A tryptophan on a short run of helix, with two more tryptophans and a pair of glutamates close by, is the landmark of this site on a VTC domain-containing protein from Cystobacterineae. The binder is a nanobody. All structures and binding outcomes here are predictions, with no affinity measurements behind them.

Target: MNAPARTSPSPMSTPAPELDHERRFQPSREALENFLRDTRQWTHPRVYDASLPFSFTRTTYFDTEGLDFLGSCRAGRPQRLRLREYAGTVNLACPPVLTGTRYLEMKTSSGQRRTKIRASLSADEAAALLSGRPLPGESAAATLLRQVASSPVKPWVTAWYRRNTYANPDASVRITVDEELLFALPPEQSTAGEPAAPSRLLHRAPATLLEVKWQGDSPPWLEWLLWKLEPFETRGSKFEHGMRARLAGTPSRQ

Starting nanobody: EVQLVESGGGLVQPGGSLRLSCAASGRLSGVYNMGWFRQAPGKGRELVASIRVSNDRTYYPDSVEGRFTISRDNAKRMVYLQMNSLRAEDTAVYYCAALVRLGTRRSVAYWGQGTQVTVSS

In silico complex, binder last:
Amino acid sequence: MNAPARTSPSPMSTPAPELDHERRFQPSREALENFLRDTRQWTHPRVYDASLPFSFTRTTYFDTEGLDFLGSCRAGRPQRLRLREYAGTVNLACPPVLTGTRYLEMKTSSGQRRTKIRASLSADEAAALLSGRPLPGESAAATLLRQVASSPVKPWVTAWYRRNTYANPDASVRITVDEELLFALPPEQSTAGEPAAPSRLLHRAPATLLEVKWQGDSPPWLEWLLWKLEPFETRGSKFEHGMRARLAGTPSRQ
Amino acid sequence: EVQLVESGGGLVQPGGSLRLSCAASGRLSGVYNMGWFRQAPGKGRELVASIRVSNDRTYYPDSVEGRFTISRDNAKRMVYLQMNSLRAEDTAVYYCAALVRLGTRRSVAYWGQGTQVTVSS
Repeated sequence: MNAPARTSPSPMSTPAPELDHERRFQPSREALENFLRDTRQWTHPRVYDASLPFSFTRTTYFDTEGLDFLGSCRAGRPQRLRLREYAGTVNLACPPVLTGTRYLEMKTSSGQRRTKIRASLSADEAAALLSGRPLPGESAAATLLRQVASSPVKPWVTAWYRRNTYANPDASVRITVDEELLFALPPEQSTAGEPAAPSRLLHRAPATLLEVKWQGDSPPWLEWLLWKLEPFETRGSKFEHGMRARLAGTPSRQ
Repeated sequence: EVQLVESGGGLVQPGGSLRLSCAASGRLSGVYNMGWFRQAPGKGRELVASIRVSNDRTYYPDSVEGRFTISRDNAKRMVYLQMNSLRAEDTAVYYCAALVRLGTRRSVAYWGQGTQVTVSS
């Protein structure tokens, strides 16, 4: 079933395990603190590569004009196409200082099962996608896009959030905590002769998001901790939340 | 509606052994994980052994790895904790626990009343 490439683009590291299960939660502050404390003997903070970890992630979600990916979420087989980028700060009034690491990703879910395929992007490829243009050439990103979308895609909504990540030693369990979540219109590309406009905020989401991902069967220790989180479990995704915020800005909304 | 009754606790010298037993009764058809927890005075409950019912895969924290062993006897509806090489820091009330799946994302935990283990020279 899963045909897309799953390898990391980093040649200097061991390939990460495929984390094919996922559960999502919006815990209270107390429940989050308890969960992180209870996982401390199994997981440790994960520090990304040689540059210092950047605090913020910018994720731009794409869909067709007909909203095929949003429709897939409503149909119970979610597909999410996104561009992921990283920065040290968020300031919607200014162009962000991005690290330069960019990934185009397709995430597909069925129940608690998930798959993800990913391709690195150049700055030029990201600019093309954010302008609603096709990707040039035969890059991995262009190939991925042709495999996952039968119609042209355009950017619809951008999420910013601060992510902290924890993993066990073999990386078969990964925990992420996303805070300071906001949604904005996608970054505008400049018009001829004019600088890009500032990003337009759509919504600041107050909830902290906790995701727990694992490979294969959950380890027995994780099962007890997931049980404690069950009252806080959610079914929604950032994509669906962002699209509601984007579409609520239409003329039919007060 | 799972009932769990622990037995086998007591006083033991450092370096000694104890075997705890947990008799399970009631509606067991949804149980997917069984575990042993311990609680020392003034502390929270700590998982010390866990077993997945479907395949008997076990897990132990580093503090007890190599010393404690969880096992099951399905025919007798029993779960055991063999504790070897006991240390003073193992002194606690030990609880048997079971997770029962009620739906795709809902579970209930059932707990025994606990059995005291005291490791003292």

Numbering runs sequentially along each chain, with no antibody scheme, and every edit is in the nanobody. The starting design, our initial lead, surrounds the target's Trp224 with Asn33, Phe37, Leu47, Ala97, Leu99 and Trp111.

## Mutant 1: positions 50, 51, 59

With serine 50 to leucine, isoleucine 51 to glycine and tyrosine 59 to arginine, predicted affinity decreases sharply. No reliable pose emerges. In the current lead, CDR2 residues Ser50 and Tyr59 rest on the target's Pro220, and Tyr59 also covers its Trp42 and Trp221. Crowding or added charge may spoil that patch.

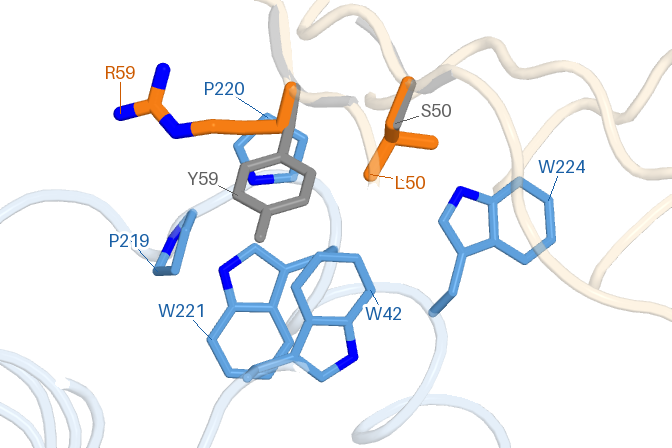
Tyrosine 59 to arginine and serine 50 to leucine, overlaid on the earlier pose near target Trp42, Pro220 and Trp221, with old side chains gray, new ones orange and the target blue. Throughout, dashed lines are the polar contacts of just the one model drawn; a bond that most other predictions lack is treated as absent in the text.

## Mutant 2: positions 50, 107

Serine 50 to tyrosine plus serine 107 to tyrosine is expected to hurt badly, leaving the binding mode uncertain. Ser50 sits against the target's Pro220, while CDR3's Ser107 hydrogen-bonds to its Trp227 and Glu230. Either spot may lack room for a ring.

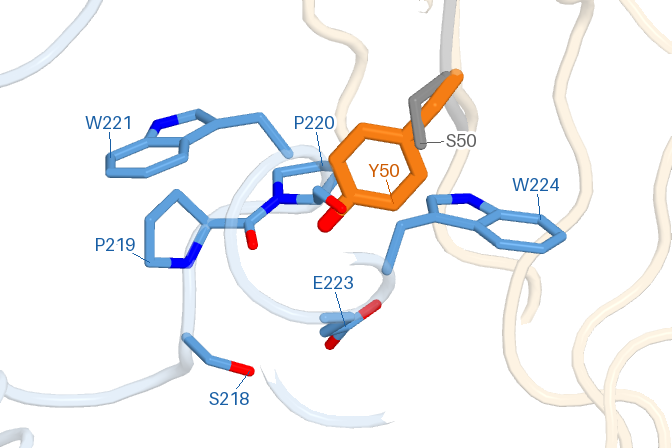
Serine 50 to tyrosine, overlaid on the earlier pose near target Pro220 and Trp224.

## Mutant 3: positions 33, 99

Asparagine 33 to tryptophan with leucine 99 to tyrosine is predicted to be very damaging, with no dependable pose. Both original residues touch the target's Glu223 and Trp224, so enlarging them together may overfill one space.

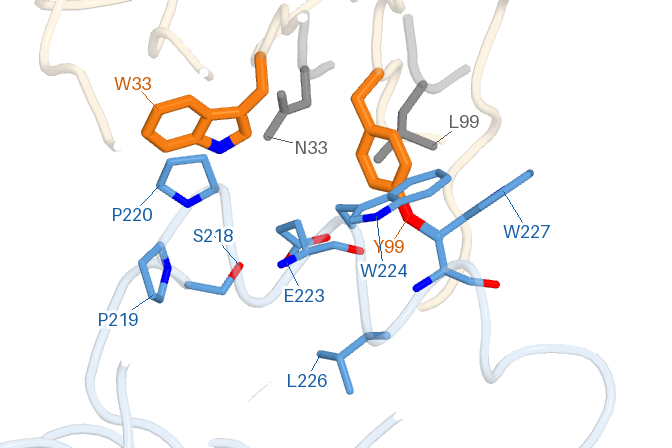
Asparagine 33 to tryptophan and leucine 99 to tyrosine beside target Glu223, Trp224 and Trp227.

## Mutant 4: positions 34, 52, 58

Methionine 34 to serine, arginine 52 to threonine and threonine 58 to valine are predicted to be tolerated, without gain, so the current lead stays. Thr52 gives up arginine's contacts with the target's Asp217 and Ser218 and replaces its Glu223 salt bridge with a hydrogen bond, which perhaps suffices. The other two positions hardly reach the target.

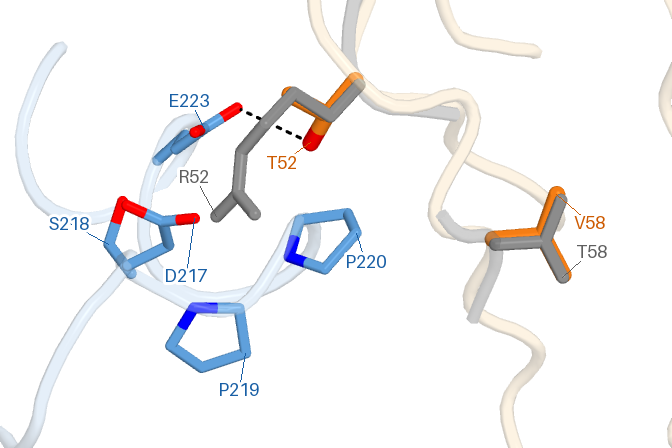
Arginine 52 to threonine and threonine 58 to valine near target Asp217, Pro220 and Glu223.

## Mutant 5: positions 32, 33, 109

Combining tyrosine 32 to arginine, asparagine 33 to tryptophan and alanine 109 to methionine is expected to give a stronger binder, which becomes the current lead. In CDR1, Tyr32 merely leaned on the target's Glu223, whereas Arg32 forms salt bridges with both it and Asp217. Trp33 drops asparagine's hydrogen bonds to target Pro220 and Trp224, but packs against both and keeps the bond to Glu223. Met109 extends CDR3's reach from target Trp227 to Trp224.

Charge pairing and broader packing plausibly outweigh the contacts shed by the nanobody's Leu47, Arg52 and Ala97, though no edit can be credited alone. Tryptophan evidently can fit at 33, so mutant 3 may have suffered from Tyr99 or the combination.

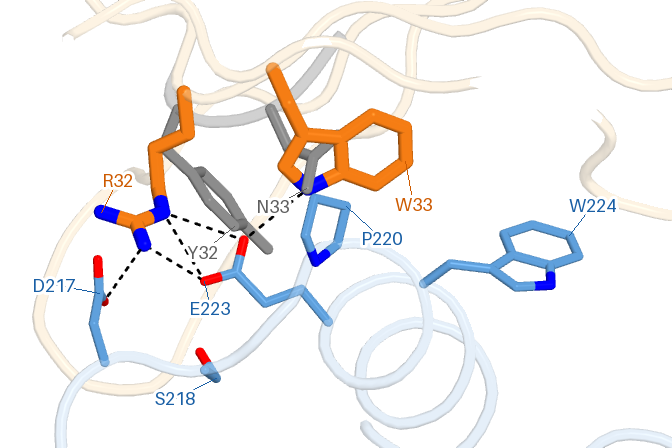
Asparagine 33 to tryptophan and tyrosine 32 to arginine with target Asp217, Glu223 and Trp224.

## Mutant 6: positions 50, 99, 105

Serine 50 to aspartate, leucine 99 to proline and arginine 105 to histidine are expected to make a much weaker binder. It has no convincing pose. Histidine is a poor substitute in Arg105's salt bridge with target Glu233, proline may distort CDR3, and aspartate could put a charge against target Pro220.

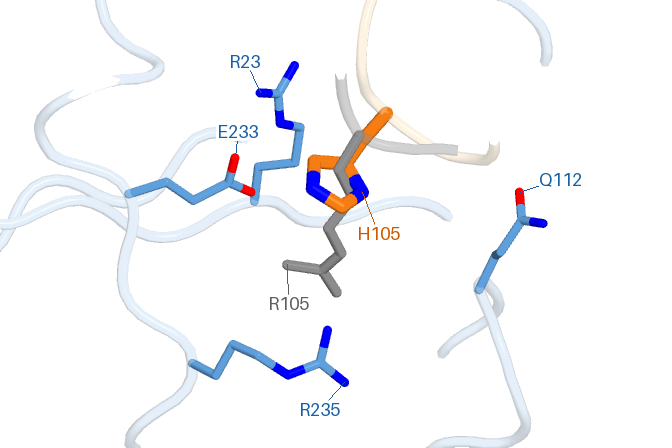
Arginine 105 to histidine near target Arg23 and Glu233.

## Mutant 7: position 107

Serine 107 to alanine decreases predicted affinity. The backbone hydrogen bonds to the target's Trp227 and Glu230 survive, and the nanobody's Thr104 even gains one to target Gln112, so the contacts don't explain the drop.

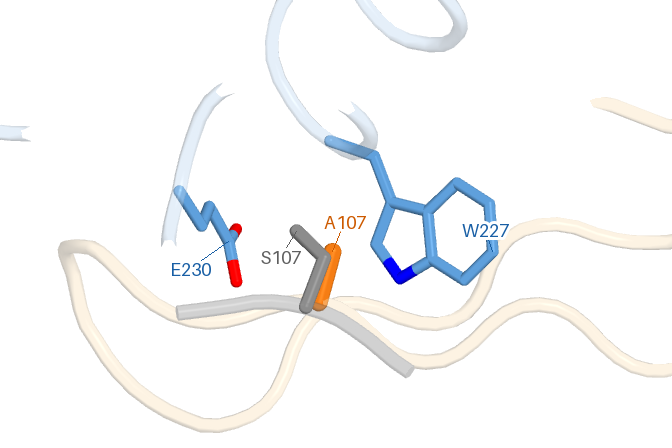
Serine 107 to alanine beside target Trp227 and Glu230.

## Mutant 8: positions 50, 105

Pairing serine 50 with arginine 105, changed to glycine and isoleucine respectively, is predicted to be highly damaging. Gly50 nearly loses touch with the target's Pro220. Ile105 forfeits the salt bridge to target Glu233 and the backbone bond to Arg23, only grazing Arg235. Either loss could matter.

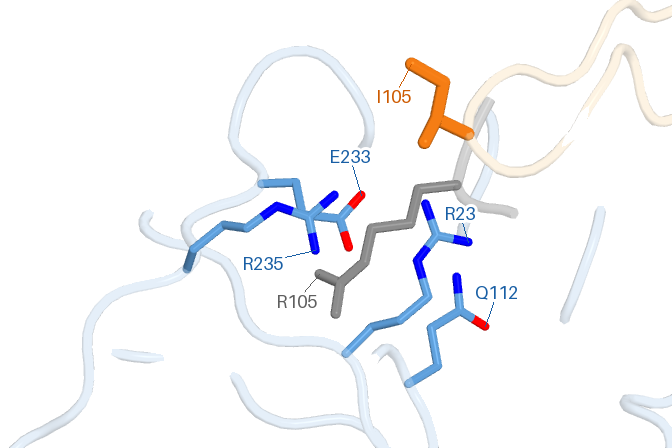
Arginine 105 to isoleucine near target Arg23, Glu233 and Arg235.

## Mutant 9: positions 32, 107

After arginine 32 to tyrosine and serine 107 to arginine, predicted affinity decreases steeply, and the pose is unresolved. Tyrosine cannot form salt bridges with the target's Asp217 and Glu223, and arginine may be too bulky where Ser107 hugs the helix.

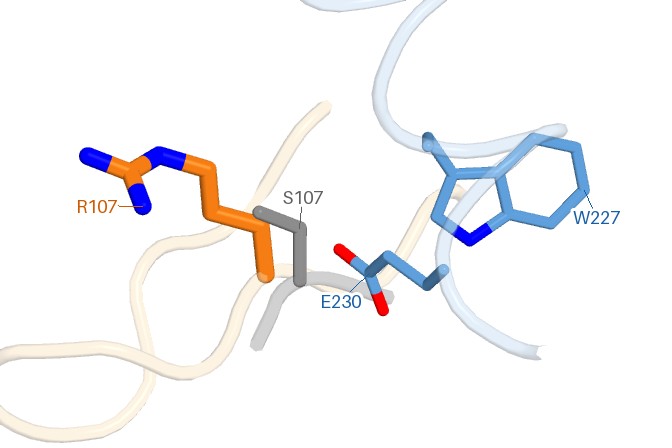
Serine 107 to arginine, overlaid on the earlier pose by target Trp227 and Glu230.

## Mutant 10: positions 33, 109

Tryptophan 33 to asparagine with methionine 109 to serine is expected to hurt severely. No trustworthy pose remains. Both edits remove nonpolar bulk from around the target's Trp224, suggesting that Arg32 needs that packing alongside it.

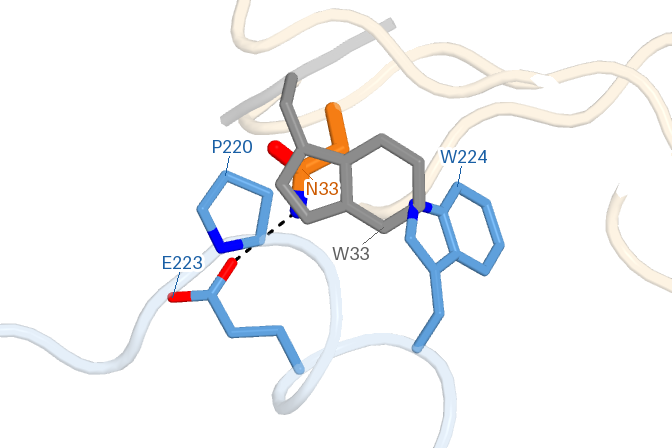
Tryptophan 33 to asparagine by target Pro220, Glu223 and Trp224.

## Mutant 11: position 34

Methionine 34 to phenylalanine is predicted to be advantageous and joins the current lead. Neither side chain holds a steady target contact, but framework Pro61 now meets the target's Gln41. The effect is probably indirect, perhaps through packing beneath CDR1.

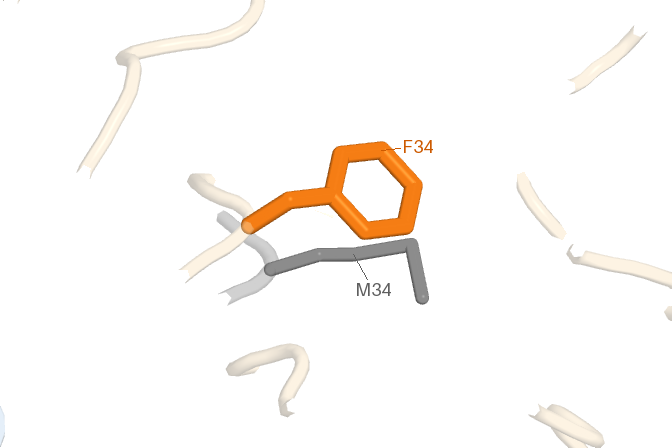
Methionine 34 to phenylalanine, with no target residue near enough to draw.

## Mutant 12: position 108

Valine 108 to serine leaves predicted affinity essentially unchanged and is not kept. Both residues only brush the target's Trp227, so there is probably little to gain or lose.

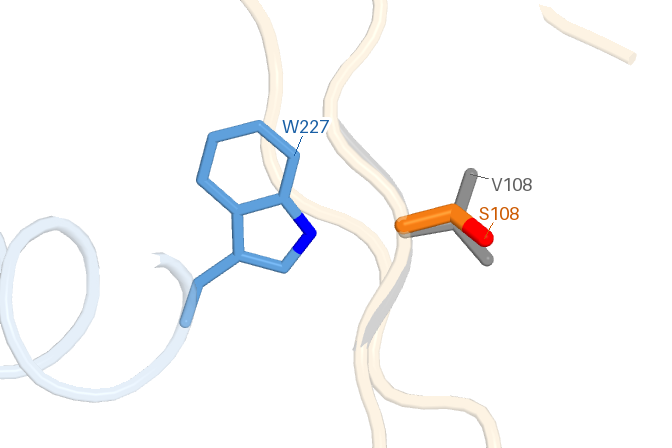
Valine 108 to serine near target Trp227.

## Mutant 13: positions 59, 104

Tyrosine 59 to leucine together with threonine 104 to proline is expected to help, and both enter the current lead. Tyr59 had been lying on the target's Pro219 and Pro220; Leu59 instead meets Trp42 and Trp221, natural partners for a nonpolar side chain. Pro104 scarcely touches the target but might stiffen CDR3. Their contributions cannot be separated.

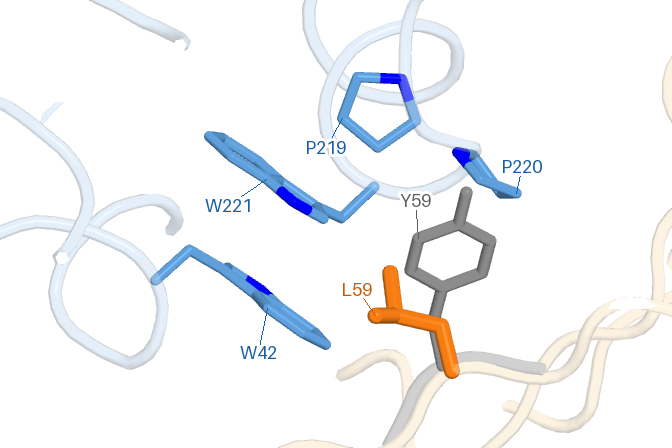
Tyrosine 59 to leucine among target Trp42, Pro220 and Trp221.

## Mutant 14: positions 32, 33, 109

Arginine 32 to phenylalanine, tryptophan 33 to aspartate and methionine 109 to alanine are expected to yield a far weaker binder. Its placement is uncertain. The edits remove the charge facing target Asp217 and Glu223, put a probably repulsive acid nearby, and shrink the side chain covering target Trp227.

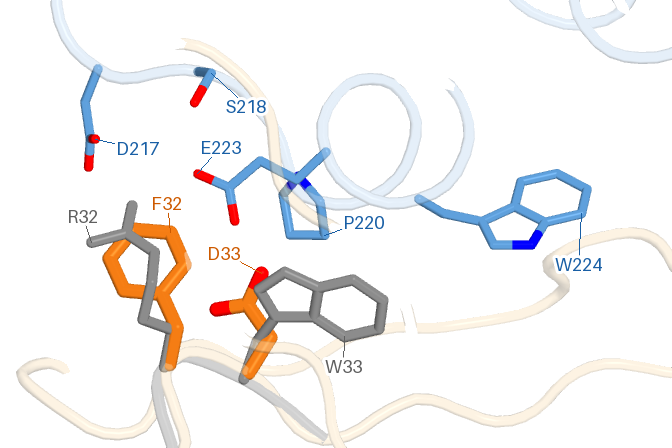
Tryptophan 33 to aspartate and arginine 32 to phenylalanine, overlaid on the earlier pose near target Asp217, Glu223 and Trp224.

## Mutant 15: position 107

Serine 107 to asparagine is predicted to be damaging. The backbone hydrogen bond to target Glu230 disappears, and the nanobody's Trp33 and Arg105 lose contacts too. Since alanine also fares poorly, this spot may need both small size and a hydroxyl.

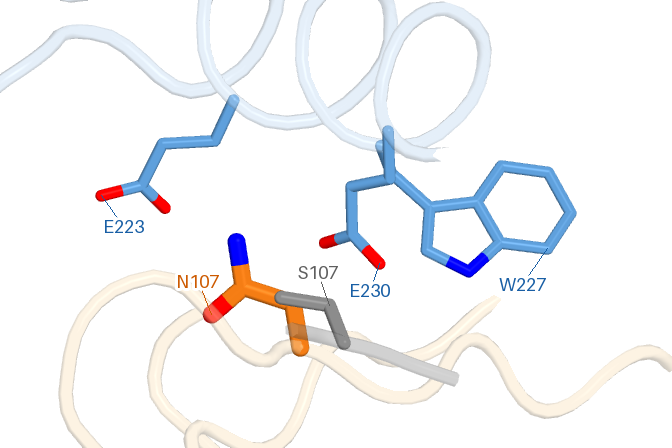
Serine 107 to asparagine near target Trp227 and Glu230.

## Mutant 16: positions 32, 102, 109

With arginine 32 to lysine, leucine 102 to arginine and methionine 109 to valine, predicted affinity decreases greatly. Lys32 pairs with target Glu223 but misses Asp217, and the nanobody's Arg52 and Arg105 each lose a hydrogen bond. Position 102 makes no lasting contact either way. Val109 and other nanobody residues gain contacts with target Trp224, which apparently cannot compensate.

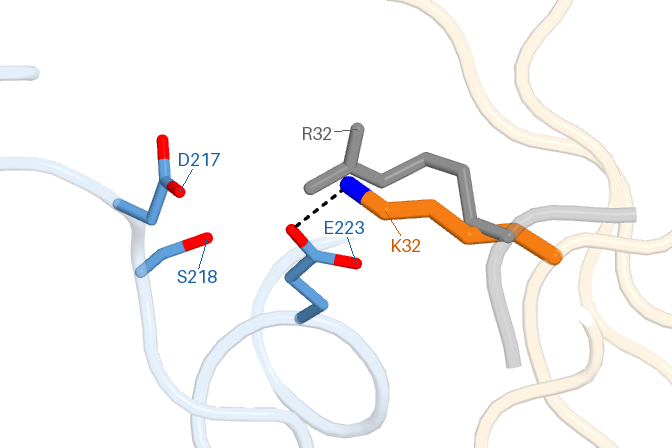
Arginine 32 to lysine with target Asp217 and Glu223.

## What the target wants

The best design is mutant 13, carrying Arg32, Trp33, Phe34, Leu59, Pro104 and Met109. It is expected to be a much stronger binder than the start, and its interface is modelled with confidence.

Final nanobody: EVQLVESGGGLVQPGGSLRLSCAASGRLSGVRWFGWFRQAPGKGRELVASIRVSNDRTLYPDSVEGRFTISRDNAKRMVYLQMNSLRAEDTAVYYCAALVRLGPRRSVMYWGQGTQVTVSS

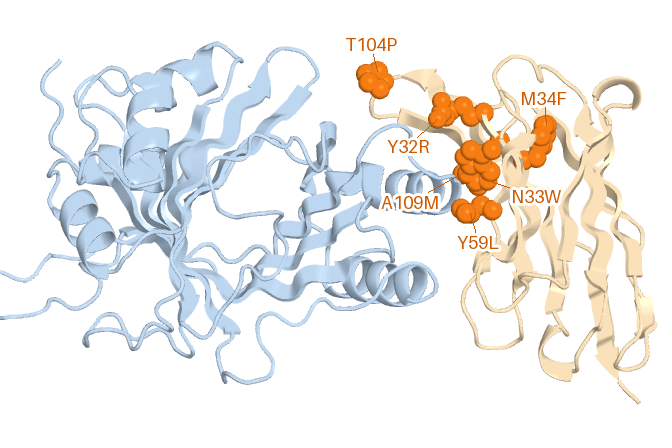
The final complex, with the target pale blue, the nanobody pale orange and changed side chains as orange spheres.

The predictions favor positive charge facing the target's acids: nanobody Arg32 spanning Asp217 and Glu223, supported by Arg52 and Arg101, and Arg105 at Glu233. The target's tryptophans suit nonpolar cover, with Trp33 and Phe37 on Trp224, Met109 on Trp227, and Leu47 and Leu59 on Trp42 and Trp221. Behind the interface, Phe34 is preferred to methionine.

They also favor keeping the nanobody's Ser107 by target Glu230 and Ser50 against target Pro220, and disfavor shrinking 33 and 109 or replacing Arg32, Leu99 or Arg105. Of these warnings, only the one for Ser107 rests on single edits; the others come from combinations and are less certain.